# Mutating an antibody Fv against an Undibacterium DUF4936 protein

The target, a DUF4936 family protein from Undibacterium (possibly one domain of it): MDCYIYYKAPEASSRQVQVCVQRLFRYLLDHHAVMNNAPLQMPILQRRPESEHGVQTWMEVYRNIPENFAHLAQDAAIASGIIEFLVGDRRLEYFIDADGN

The starting Fv: VH: QVQLPESGPRLVKPSETLSLTCSVSGELRIQLLELDTWIRQHPGKGLEWIGNIYHSGLAIYSPSLKTRLTISIDTSKNQFYLRLNSATAADTAVYYCARAIDLASKDEIGDDGLNVWGQGTTVTVSS VL: DIVMTQSPLSLPVTPGEPASISCRSSQSVNFSESFVALDWYLQKPGQSPQLLIYLASYRASGVPDRFSGSGSGTYFTLKISRVEAEDVGVYYCMQSLQAPNTFGQGTKVEIK

A model of the two together, with the target as the first chain:
């Protein structure tokens, strides 16, 4: 099961978004390694190439997530301070392989 | 201004526990995912990462020290701790505490890296 | 463990001249496609280390603009455009991608 988390932020806050996400990814990787005694697959931060009215769209991609990952990721996001830089909601979507496996 | 003085016994007998405290003062901003880190430097050698701890209490240890090592935090006292059991002469070093602190204002990009260090404390393990 | 290898280990410099230090990692220290978990530190004689560069290329607060960092993946460079006497000390690169975090051996910069 994969998790996609996306949101918008002002272009002027781009560096702060990246710093917060770097801290967020590090925490999630460390937490998973300690709690599951196994590495989490390296998460990816991506951005749409264009901005709309000075606002960028960001996506965090998490592959093969453990159970209850969404709550951990949301708590870590709040703790990272990223929420103060967002325009609108931080949205989360789950995906599985097309064949249901 | 943020400061990280290290304190604890400077002489430790072999087989005893090395215990250090890092006190954090002058902190203007707390990021709950900030890493509090222990680093040591053996005489005439380079820097060695020992481990770190998150404000949540999640600790990560150097694998070579993990079986003897405990890092802990007391958020009510703004302190974090190093305990290294079964000390040997190989543990003689200068011990540093360090922290990555977001020094950003709303108009500036903050740092990400160990941007505040203690003064270091020399611990000698000898009989 | 990710091994960090610095070159040179000793760098005698003349004030006013440029200097360059390299750091090579045994495996990529890229943290996703957007981040590089590579820092540079300076330890001046008798002092604690201080942060110079984080995320491979960003100067820490208060670091003079004569310092610059570059690189990604496995090869990184710290440059000093015009060395000053206050720049002497031991320079370390550090990876923070995974535990154990590891430092290079250090590059001792001194005035010749």
């Amino acid at each position: 099961m994969d998790c996609y988390i996306y949101y918008k932020a002002p272009e002027a806050s781009s560096r702060q978004v990246q710093v917060c996400v770097q801290r967020l990814f590090r925490y999630l990787l460390d937490h998973h390694a300690v709690m599951n005694n196994a590495p989490l697959q390296m998460p990816i931060l991506q951005r749409r190439p264009e901005s709309e009215h000075g606002v960028q769209t960001w996506m965090e991609v998490y592959r093969n997530i453990p159970e209850n990952f969404a709550h951990l990721a949301q708590d870590a996001a709040i703790a990272s301070g990223i929420i103060e830089f967002l325009v609108g909601d931080r949205r989360l979507e789950y995906f599985i392989d097309a064949d249901g496996n | 201004q943020v400061q990280l003085p290290e304190s604890g016994p400077r002489l430790v007998k072999p087989s005893e526990t090395l215990s250090l405290t890092c006190s954090v003062s002058g902190e203007l901003r707390i990021q709950l995912l900030e890493l509090d880190t222990w680093i040591r430097q053996h005489p005439g050698k380079g820097l060695e990462w020992i481990g770190n701890i998150y404000h949540s209490g999640l600790a990560i240890y150097s694998p070579s020290l993990k079986t003897r090592l405990t890092i802990s935090i007391d958020t009510s006292k703004n302190q974090f701790y190093l305990r290294l059991n079964s000390a040997t002469a190989a543990d003689t070093a200068v011990y540093y505490c360090a922290r990555a602190i977001d020094l950003a204002s709303k108009d500036e990009i903050g740092d990400d890296g160990l941007n505040v260090w203690g003064q270091g404390t020399t611990v000698t393990v000898s009989s | 463990d990710i091994v960090m290898t610095q070159s040179p280990l000793s760098l005698p410099v003349t004030p006013g001249e440029p200097a360059s230090i390299s750091c090579r990692s045994s495996q990529s220290v890229n943290f996703s496609e957007s981040f590089v978990a590579l820092d540079w530190y300076l330890q001046k004689p008798g002092q604690s280390p201080q942060l110079l560069i984080y995320l491979a290329s960003y100067r820490a607060s208060g670091v003079p603009d004569r310092f610059s960092g570059s690189g990604s993946g496995t090869y990184f460079t710290l440059k000093i455009s015009r060395v000053e006497a206050e720049d002497v000390g031991v320079y370390y690169c550090m990876q923070s991608l995974q535990a154990p975090n590891t430092f290079g051996q250090g590059t001792k910069v001194e005035i010749k």

The site centered on the target helix running from Arg15 to Val34, flanked by a helical patch around Ala79 and a loop and strand spanning Met42 to Gln46. Binder residues are labeled heavy or light and numbered sequentially along each chain, without an antibody numbering scheme; all other residues are the target's.

Every structure and change in binding here was computed, and none was measured. Each round mutated the incumbent, meaning the best design up to that point.

## Round 1: heavy Asp102Glu

Heavy Asp102, in CDR-H3, packed against target Arg23 and formed a salt bridge with it. The Fv bearing Asp102Glu was predicted to perform like the incumbent and was not kept. Glutamate preserved both interactions, suggesting that either acid could reach the arginine.

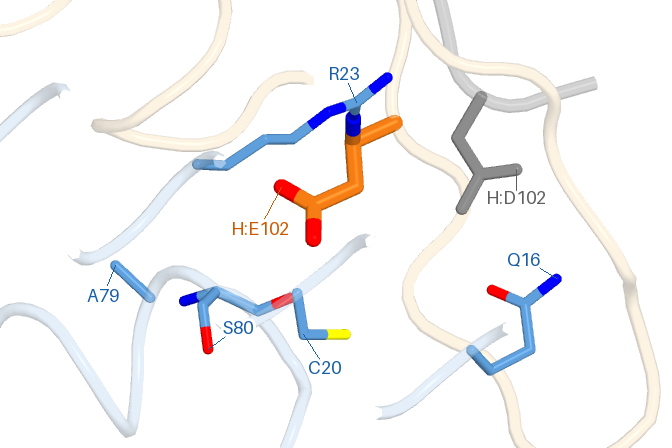
Heavy Asp102Glu near target Arg23, with the old side chain gray, the new one orange and target residues blue. Each close-up shows one of several predicted models, with close polar atoms joined by dashes; the text follows the consensus of the predictions, so the two can differ.

## Round 2: heavy Tyr54Thr/Ser105Phe/Gly110Arg, light Phe35Tyr

Heavy Tyr54 lay against target Tyr27 and Asp30, hydrogen bonding to the latter, while heavy Ser105 and Gly110 grazed Gln16 and Val19, respectively. Light Phe35 nestled among Gln18, Val21, Gln22, Phe25 and Leu45.

Predicted engagement of the target waned sharply, and the set was discarded. No reliable pose emerged to interpret. Disturbing aromatic contacts on both chains was a plausible cause, but no single mutation could be blamed.

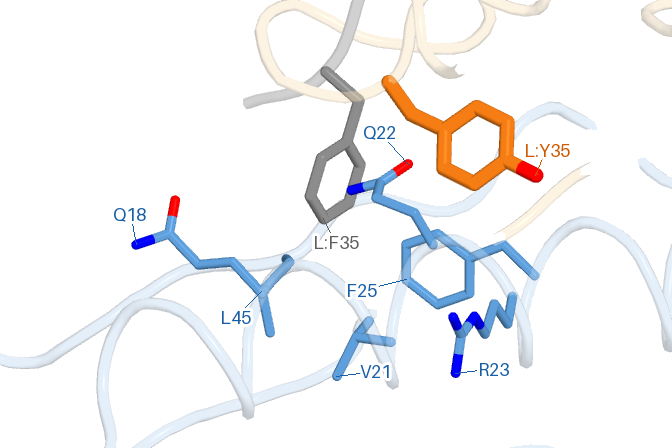
Light Phe35Tyr with target Gln18, Val21, Gln22, Phe25 and Leu45.

## Round 3: heavy Leu58Val

Heavy Leu58, in CDR-H2, touched target Tyr27, Asp30, His31 and Val34. With valine, the Fv was predicted to bind more tightly, and it became the incumbent.

Valine retained only His31 and Val34, but its neighbors gained: heavy Tyr54 packed on His31 and heavy Ser56 hydrogen bonded to it. Farther off, heavy Ile30 reached Ala79. The shorter side chain probably let the loop settle around the histidine.

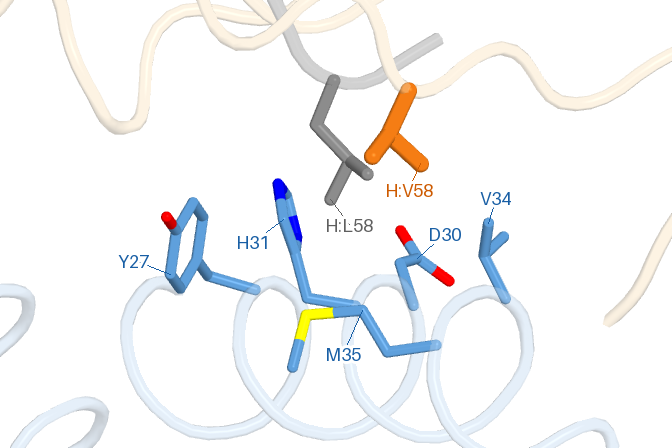
Heavy Leu58Val with target Tyr27, Asp30, His31 and Val34.

## Round 4: heavy Ile109Ala, light Ser34Asn/Tyr54Arg

Heavy Ile109 packed on target Arg15, light Tyr54 in the framework hydrogen bonded to that arginine, and light Ser34 brushed Gln18 and Leu45. Given these mutations, the variant was expected to roughly equal the incumbent, which stayed.

Heavy Ala109 rested on Gln16 and Val19, light Asn34 skimmed Gln18, and light Arg54 found no stable partner. Heavy Asp111 lost its backbone bond to Arg23. The alanine's new packing may have offset the losses.

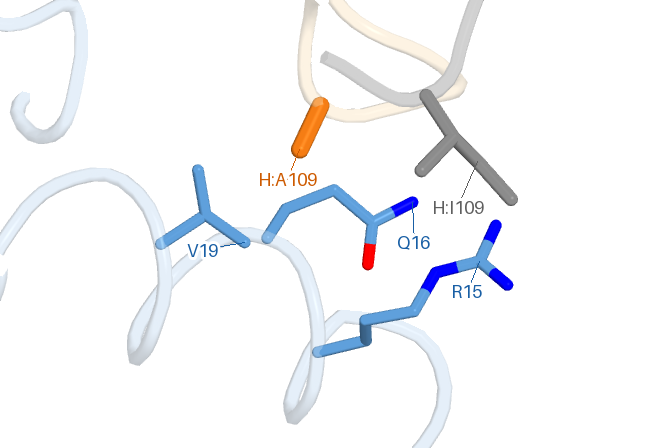
Heavy Ile109Ala with target Arg15, Gln16 and Val19.

## Round 5: heavy Ala100Phe

Heavy Ala100, in CDR-H3, had no consistent target contact. Ala100Phe made predicted binding essentially no different and was dropped. The ring reached target Arg23 and CDR-L1 gained contacts, while heavy Ile30 left Ala79. Evidently there was room for bulk, but no net reward.

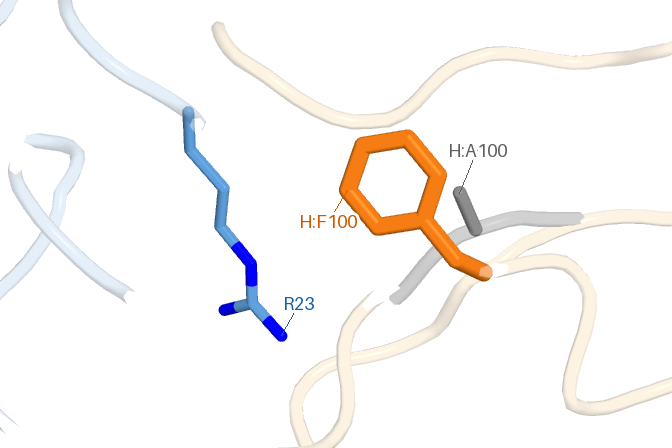
Heavy Ala100Phe beside target Arg23.

## Round 6: heavy Ile30Leu/Tyr54Phe/Asp111Glu

Heavy Ile30 touched target Ala79, heavy Tyr54 packed on Tyr27, Asp30 and His31 while hydrogen bonding to Asp30, and heavy Asp111 made a backbone bond to Arg23. The Fv bearing all three underperformed the incumbent in the prediction and was set aside.

Heavy Phe54 kept the packing and added Arg26, but had no hydroxyl for Asp30. Heavy Leu30 disengaged, and heavy Glu111 only skimmed Val19 and Arg23. The missing hydrogen bonds were likely culprits, though neither was tested alone.

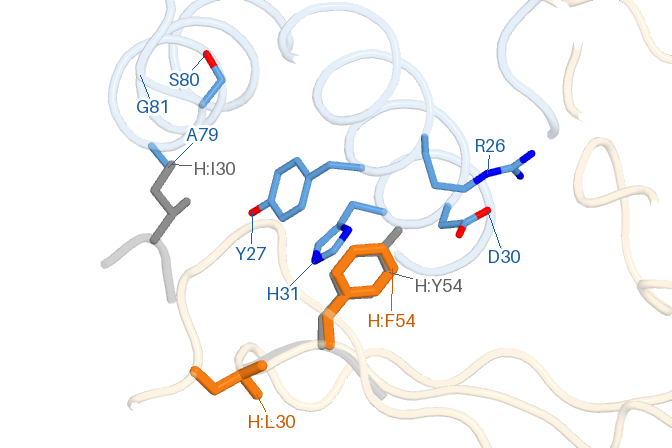
Heavy Tyr54Phe and Ile30Leu with target Arg26, Tyr27, Asp30, His31 and Ala79.

## Round 7: heavy Glu108Ser/Ile109Pro, light Ser96Thr

Heavy Glu108 grazed target Gln16, heavy Ile109 lay on Arg15, and light Ser96 in CDR-L3 made a backbone bond to Arg26. Modeled engagement intensified, and all three mutations were carried forward.

Heavy Ser108 remained peripheral, heavy Pro109 covered Arg15 and Gln16, and light Thr96 added a side-chain bond to Arg26. Light Ser32 also packed on Phe25 and Met42, and light Ser34 bonded to the Leu45 backbone. Proline may have stiffened CDR-H3 while threonine positioned its hydroxyl better, but the credit could not be divided.

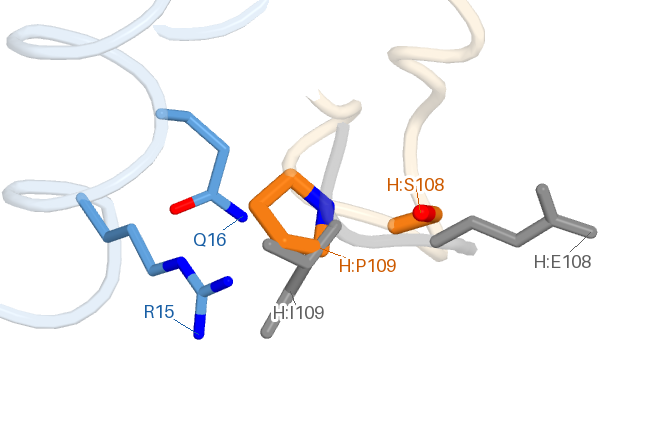
Heavy Ile109Pro and Glu108Ser with target Arg15 and Gln16.

## Round 8: heavy Leu32Val/Val58Phe/Ser108Phe, light Tyr58Arg

Heavy Leu32 contacted target Tyr27, Asp75 and Ala79, heavy Val58 met His31 and Val34, and heavy Ser108 brushed Gln16. Light Tyr58 packed on Arg15. This variant was predicted to bind far more loosely and was rejected.

Heavy Val32 kept only Ala79, heavy Phe108 stayed marginal, and light Arg58 left Arg15, possibly through charge repulsion. Heavy Phe58 added Asp30, but heavy Tyr54 and Ser56 lost His31. That reversal of round 3 suggested crowding in CDR-H2.

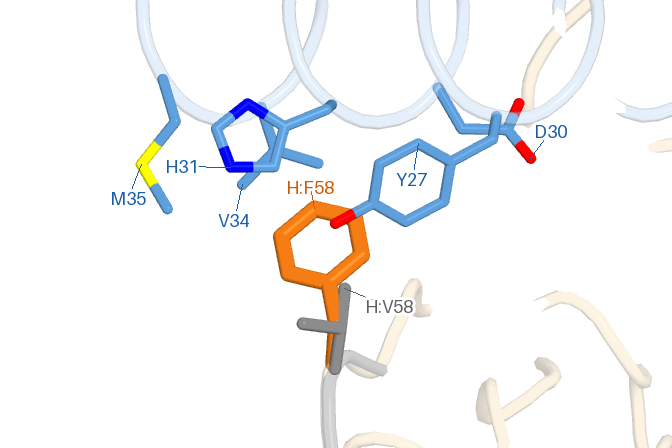
Heavy Val58Phe with target Asp30, His31 and Val34, the old binder overlaid on the new pose.

## Round 9: heavy Leu32Lys/Leu33Pro/Tyr54Arg, light Phe35Asp

Heavy Leu32 and Leu33 together covered target Arg23, Tyr27, Asp75, Ala79 and Ser80. Heavy Tyr54 held Tyr27, Asp30 and His31, and light Phe35 filled its niche by Val21, Phe25 and Leu45. The variant was expected to fall far short of the incumbent and went no further.

The complex could not be modeled with confidence. Putting charges into packed positions and proline into CDR-H1 could each have hurt.

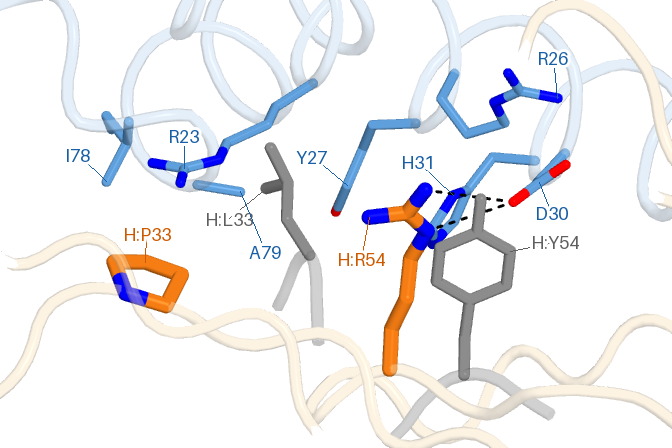
Heavy Tyr54Arg and Leu33Pro with target Arg23, Tyr27, Asp30, His31 and Ala79.

## Round 10: heavy Leu32Asp/Glu34Gln/Ser108Tyr, light Tyr58Leu

Heavy Leu32 lay against target Tyr27, Asp75 and Ala79, heavy Glu34 had no steady partner, heavy Ser108 grazed Gln16, and light Tyr58 rested on Arg15. These mutations made predicted binding weaker and were not adopted.

Heavy Asp32 disengaged and heavy Leu33 lost Tyr27. Light Leu58 still packed on Arg15, and the other replacements added no contacts. An acid near target Asp75 was a reasonable suspect.

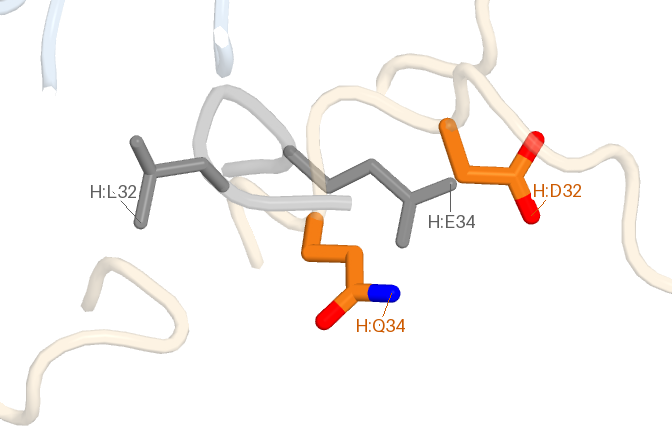
Heavy Leu32Asp and Glu34Gln, the old binder overlaid on the new pose, with no target residue near enough to draw.

## Round 11: heavy Leu32Phe/Leu33Ser/Pro109Glu

The two CDR-H1 leucines covered the target patch around Tyr27 and Ala79, and heavy Pro109 touched Arg15 and Gln16. The Fv bearing these mutations was predicted to perform like the incumbent, which remained.

Heavy Phe32 moved to Gly81 and heavy Ser33 lost contact. Heavy Glu109 formed a salt bridge with Arg15, and heavy Ser108 gained a backbone bond to Gln16. Those polar gains perhaps balanced the lost packing.

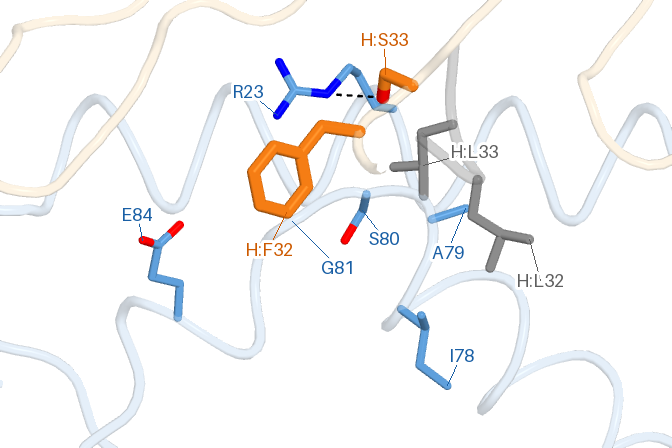
Heavy Leu32Phe and Leu33Ser with target Ala79, Ser80 and Gly81, the old binder overlaid on the new pose.

## Round 12: heavy Ser108Asp/Asp112Ser, light Ser32Gly/Thr96Ser

Heavy Ser108 skimmed target Gln16, and heavy Asp112 bonded to Gln22 and salt-bridged Arg23. Light Ser32 touched Phe25 and Met42 and bonded to the Pro43 backbone, while light Thr96 held Arg26. Predicted engagement persisted about unchanged, and nothing was retained.

Most of those interactions vanished, although light Ser96 kept the backbone bond and heavy Tyr54 gained one to the Arg26 backbone. The contacts did not explain why so little changed.

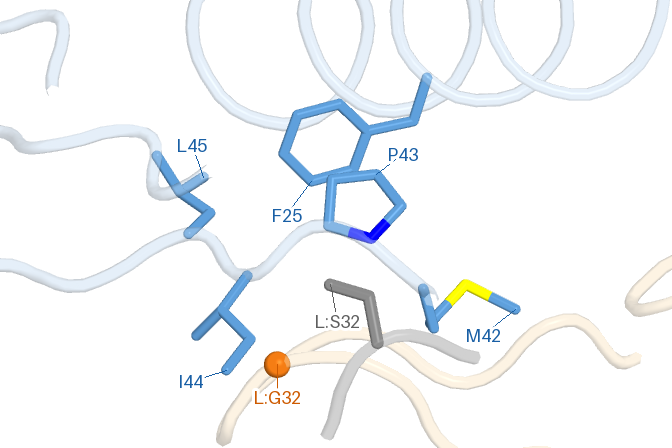
Light Ser32Gly with target Phe25, Met42 and Pro43.

## Round 13: light Glu33Asn

Light Glu33, in CDR-L1, made no lasting target contact. With asparagine, the Fv was predicted to bind much like the incumbent and did not replace it. Light Asn33 packed on target Ile44 and hydrogen bonded to the Leu45 backbone. An amide suits a strand edge, but this was apparently insufficient alone.

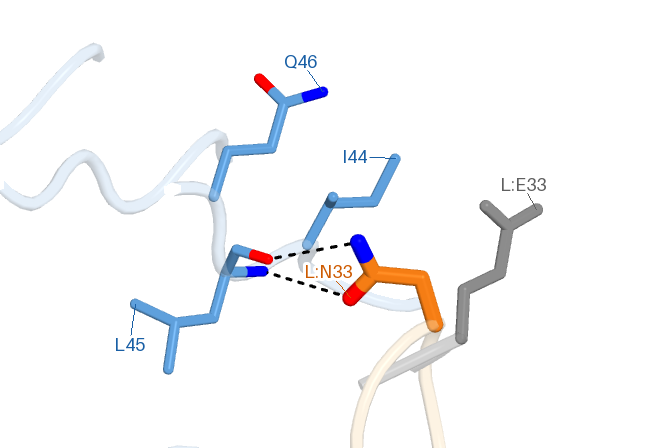
Light Glu33Asn beside target Ile44, Leu45 and Gln46.

## Round 14: heavy Asp112Val, light Phe31Asn/Leu97Pro

Heavy Asp112 engaged target Gln22 and Arg23. Light Phe31 packed on Gln22, Phe25, Arg26, Leu29 and Met42, while light Leu97 had no steady contact. The variant was expected to about equal the incumbent and was left behind.

Light Asn31 lost the target and nearby CDR-L1 contacts went too, but light Pro97 took over Arg26, Leu29 and Met42. Heavy Val112 packed on Val19 and Gln22, and the heavy chain gained contacts with Arg26. Proline probably compensated by covering part of the vacated surface.

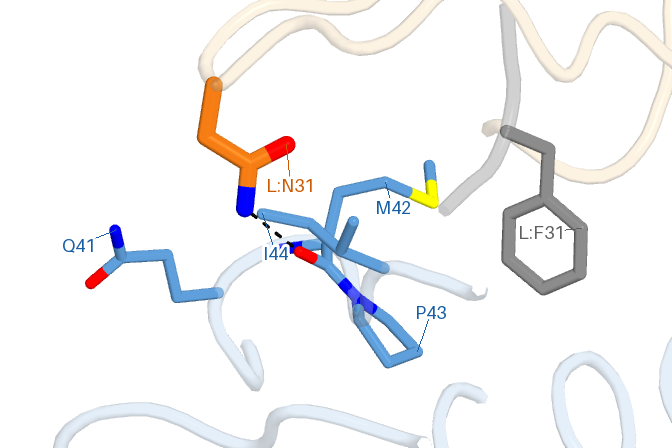
Light Phe31Asn near target Met42, Pro43 and Ile44, the old binder overlaid on the new pose.

## Round 15: heavy Leu33Ala, light Val29Leu/Glu33Asn/Ser34Ile

Heavy Leu33 touched target Arg23, Tyr27, Ala79 and Ser80. Light Val29 and Glu33 had no stable contacts, and light Ser34 bonded to the Leu45 backbone. The set made predicted binding stronger and became the incumbent.

Light Asn33 bonded to the Leu45 backbone and packed on Ile44, while light Ile34 packed on Gln18 and Leu45. Light Leu29 stayed off the target, heavy Ala33 kept only Ala79, and heavy Leu32 lost Tyr27 and Asp75. Since asparagine alone had been neutral, the gain apparently needed another mutation. Perhaps isoleucine added nonpolar packing while asparagine took over the backbone bond.

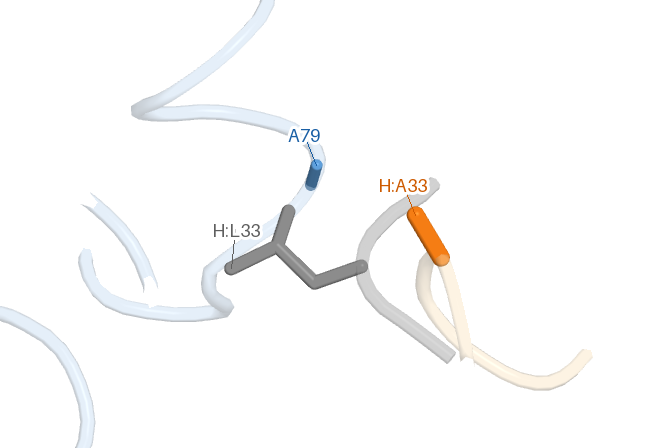
Heavy Leu33Ala beside target Ala79, the old binder overlaid on the new pose.

## Round 16: heavy Tyr54Asn

Heavy Tyr54 still packed on target Tyr27, Asp30 and His31 and hydrogen bonded to Asp30. The Fv bearing Tyr54Asn was predicted to underperform the incumbent, so tyrosine stayed.

Asparagine only grazed His31, and the pose shifted. Heavy Ser56 and Val58 lost His31 and heavy Ala33 lost Ala79, while new contacts included a salt bridge from heavy Asp112 to Arg26. This isolated mutation suggested that the tyrosine held the heavy chain in place.

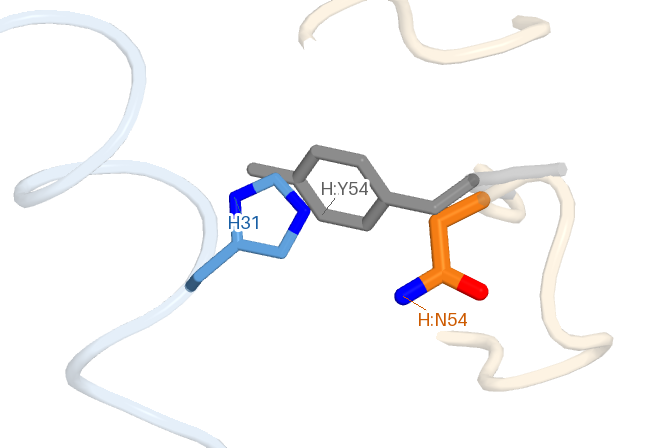
Heavy Tyr54Asn beside target His31, the old binder overlaid on the new pose.

## The resulting design and the target's preferences

The best design came from round 15: VH: QVQLPESGPRLVKPSETLSLTCSVSGELRIQLAELDTWIRQHPGKGLEWIGNIYHSGVAIYSPSLKTRLTISIDTSKNQFYLRLNSATAADTAVYYCARAIDLASKDSPGDDGLNVWGQGTTVTVSS VL: DIVMTQSPLSLPVTPGEPASISCRSSQSLNFSNIFVALDWYLQKPGQSPQLLIYLASYRASGVPDRFSGSGSGTYFTLKISRVEAEDVGVYYCMQTLQAPNTFGQGTKVEIK

It carried heavy Leu33Ala/Leu58Val/Glu108Ser/Ile109Pro and light Val29Leu/Glu33Asn/Ser34Ile/Ser96Thr. Its interface was modeled confidently, and its predicted binding was far better than the start's.

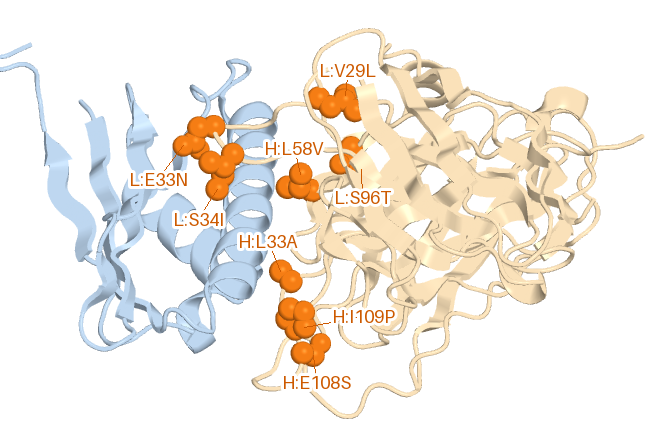
The final complex, target pale blue and binder pale orange, with side chains that differ from the start as orange spheres.

Around target Tyr27, Asp30 and His31, the predictions favored tyrosine at heavy 54, offering both a ring and a hydroxyl, with compact valine at heavy 58. Along the helix, they favored keeping an acid at heavy 102 for Arg23, a backbone bond from light 96 to Arg26, and packing from heavy 109 and light 58 on Arg15.

On the other flank, the favored designs covered target Phe25, Leu29 and Met42 with light Phe31, though light Pro97 seemed able to substitute. They kept light Phe35 against Val21 and Phe25, and the best met the strand with an amide at light 33 and a hydrophobic residue at light 34.

The clearest thing to avoid was replacing heavy Tyr54. Bulk at heavy 58 or 108, charge at heavy 32, and replacements of light Phe35 or Tyr58 also accompanied weaker predicted binding, but only in combinations, so those warnings were less certain.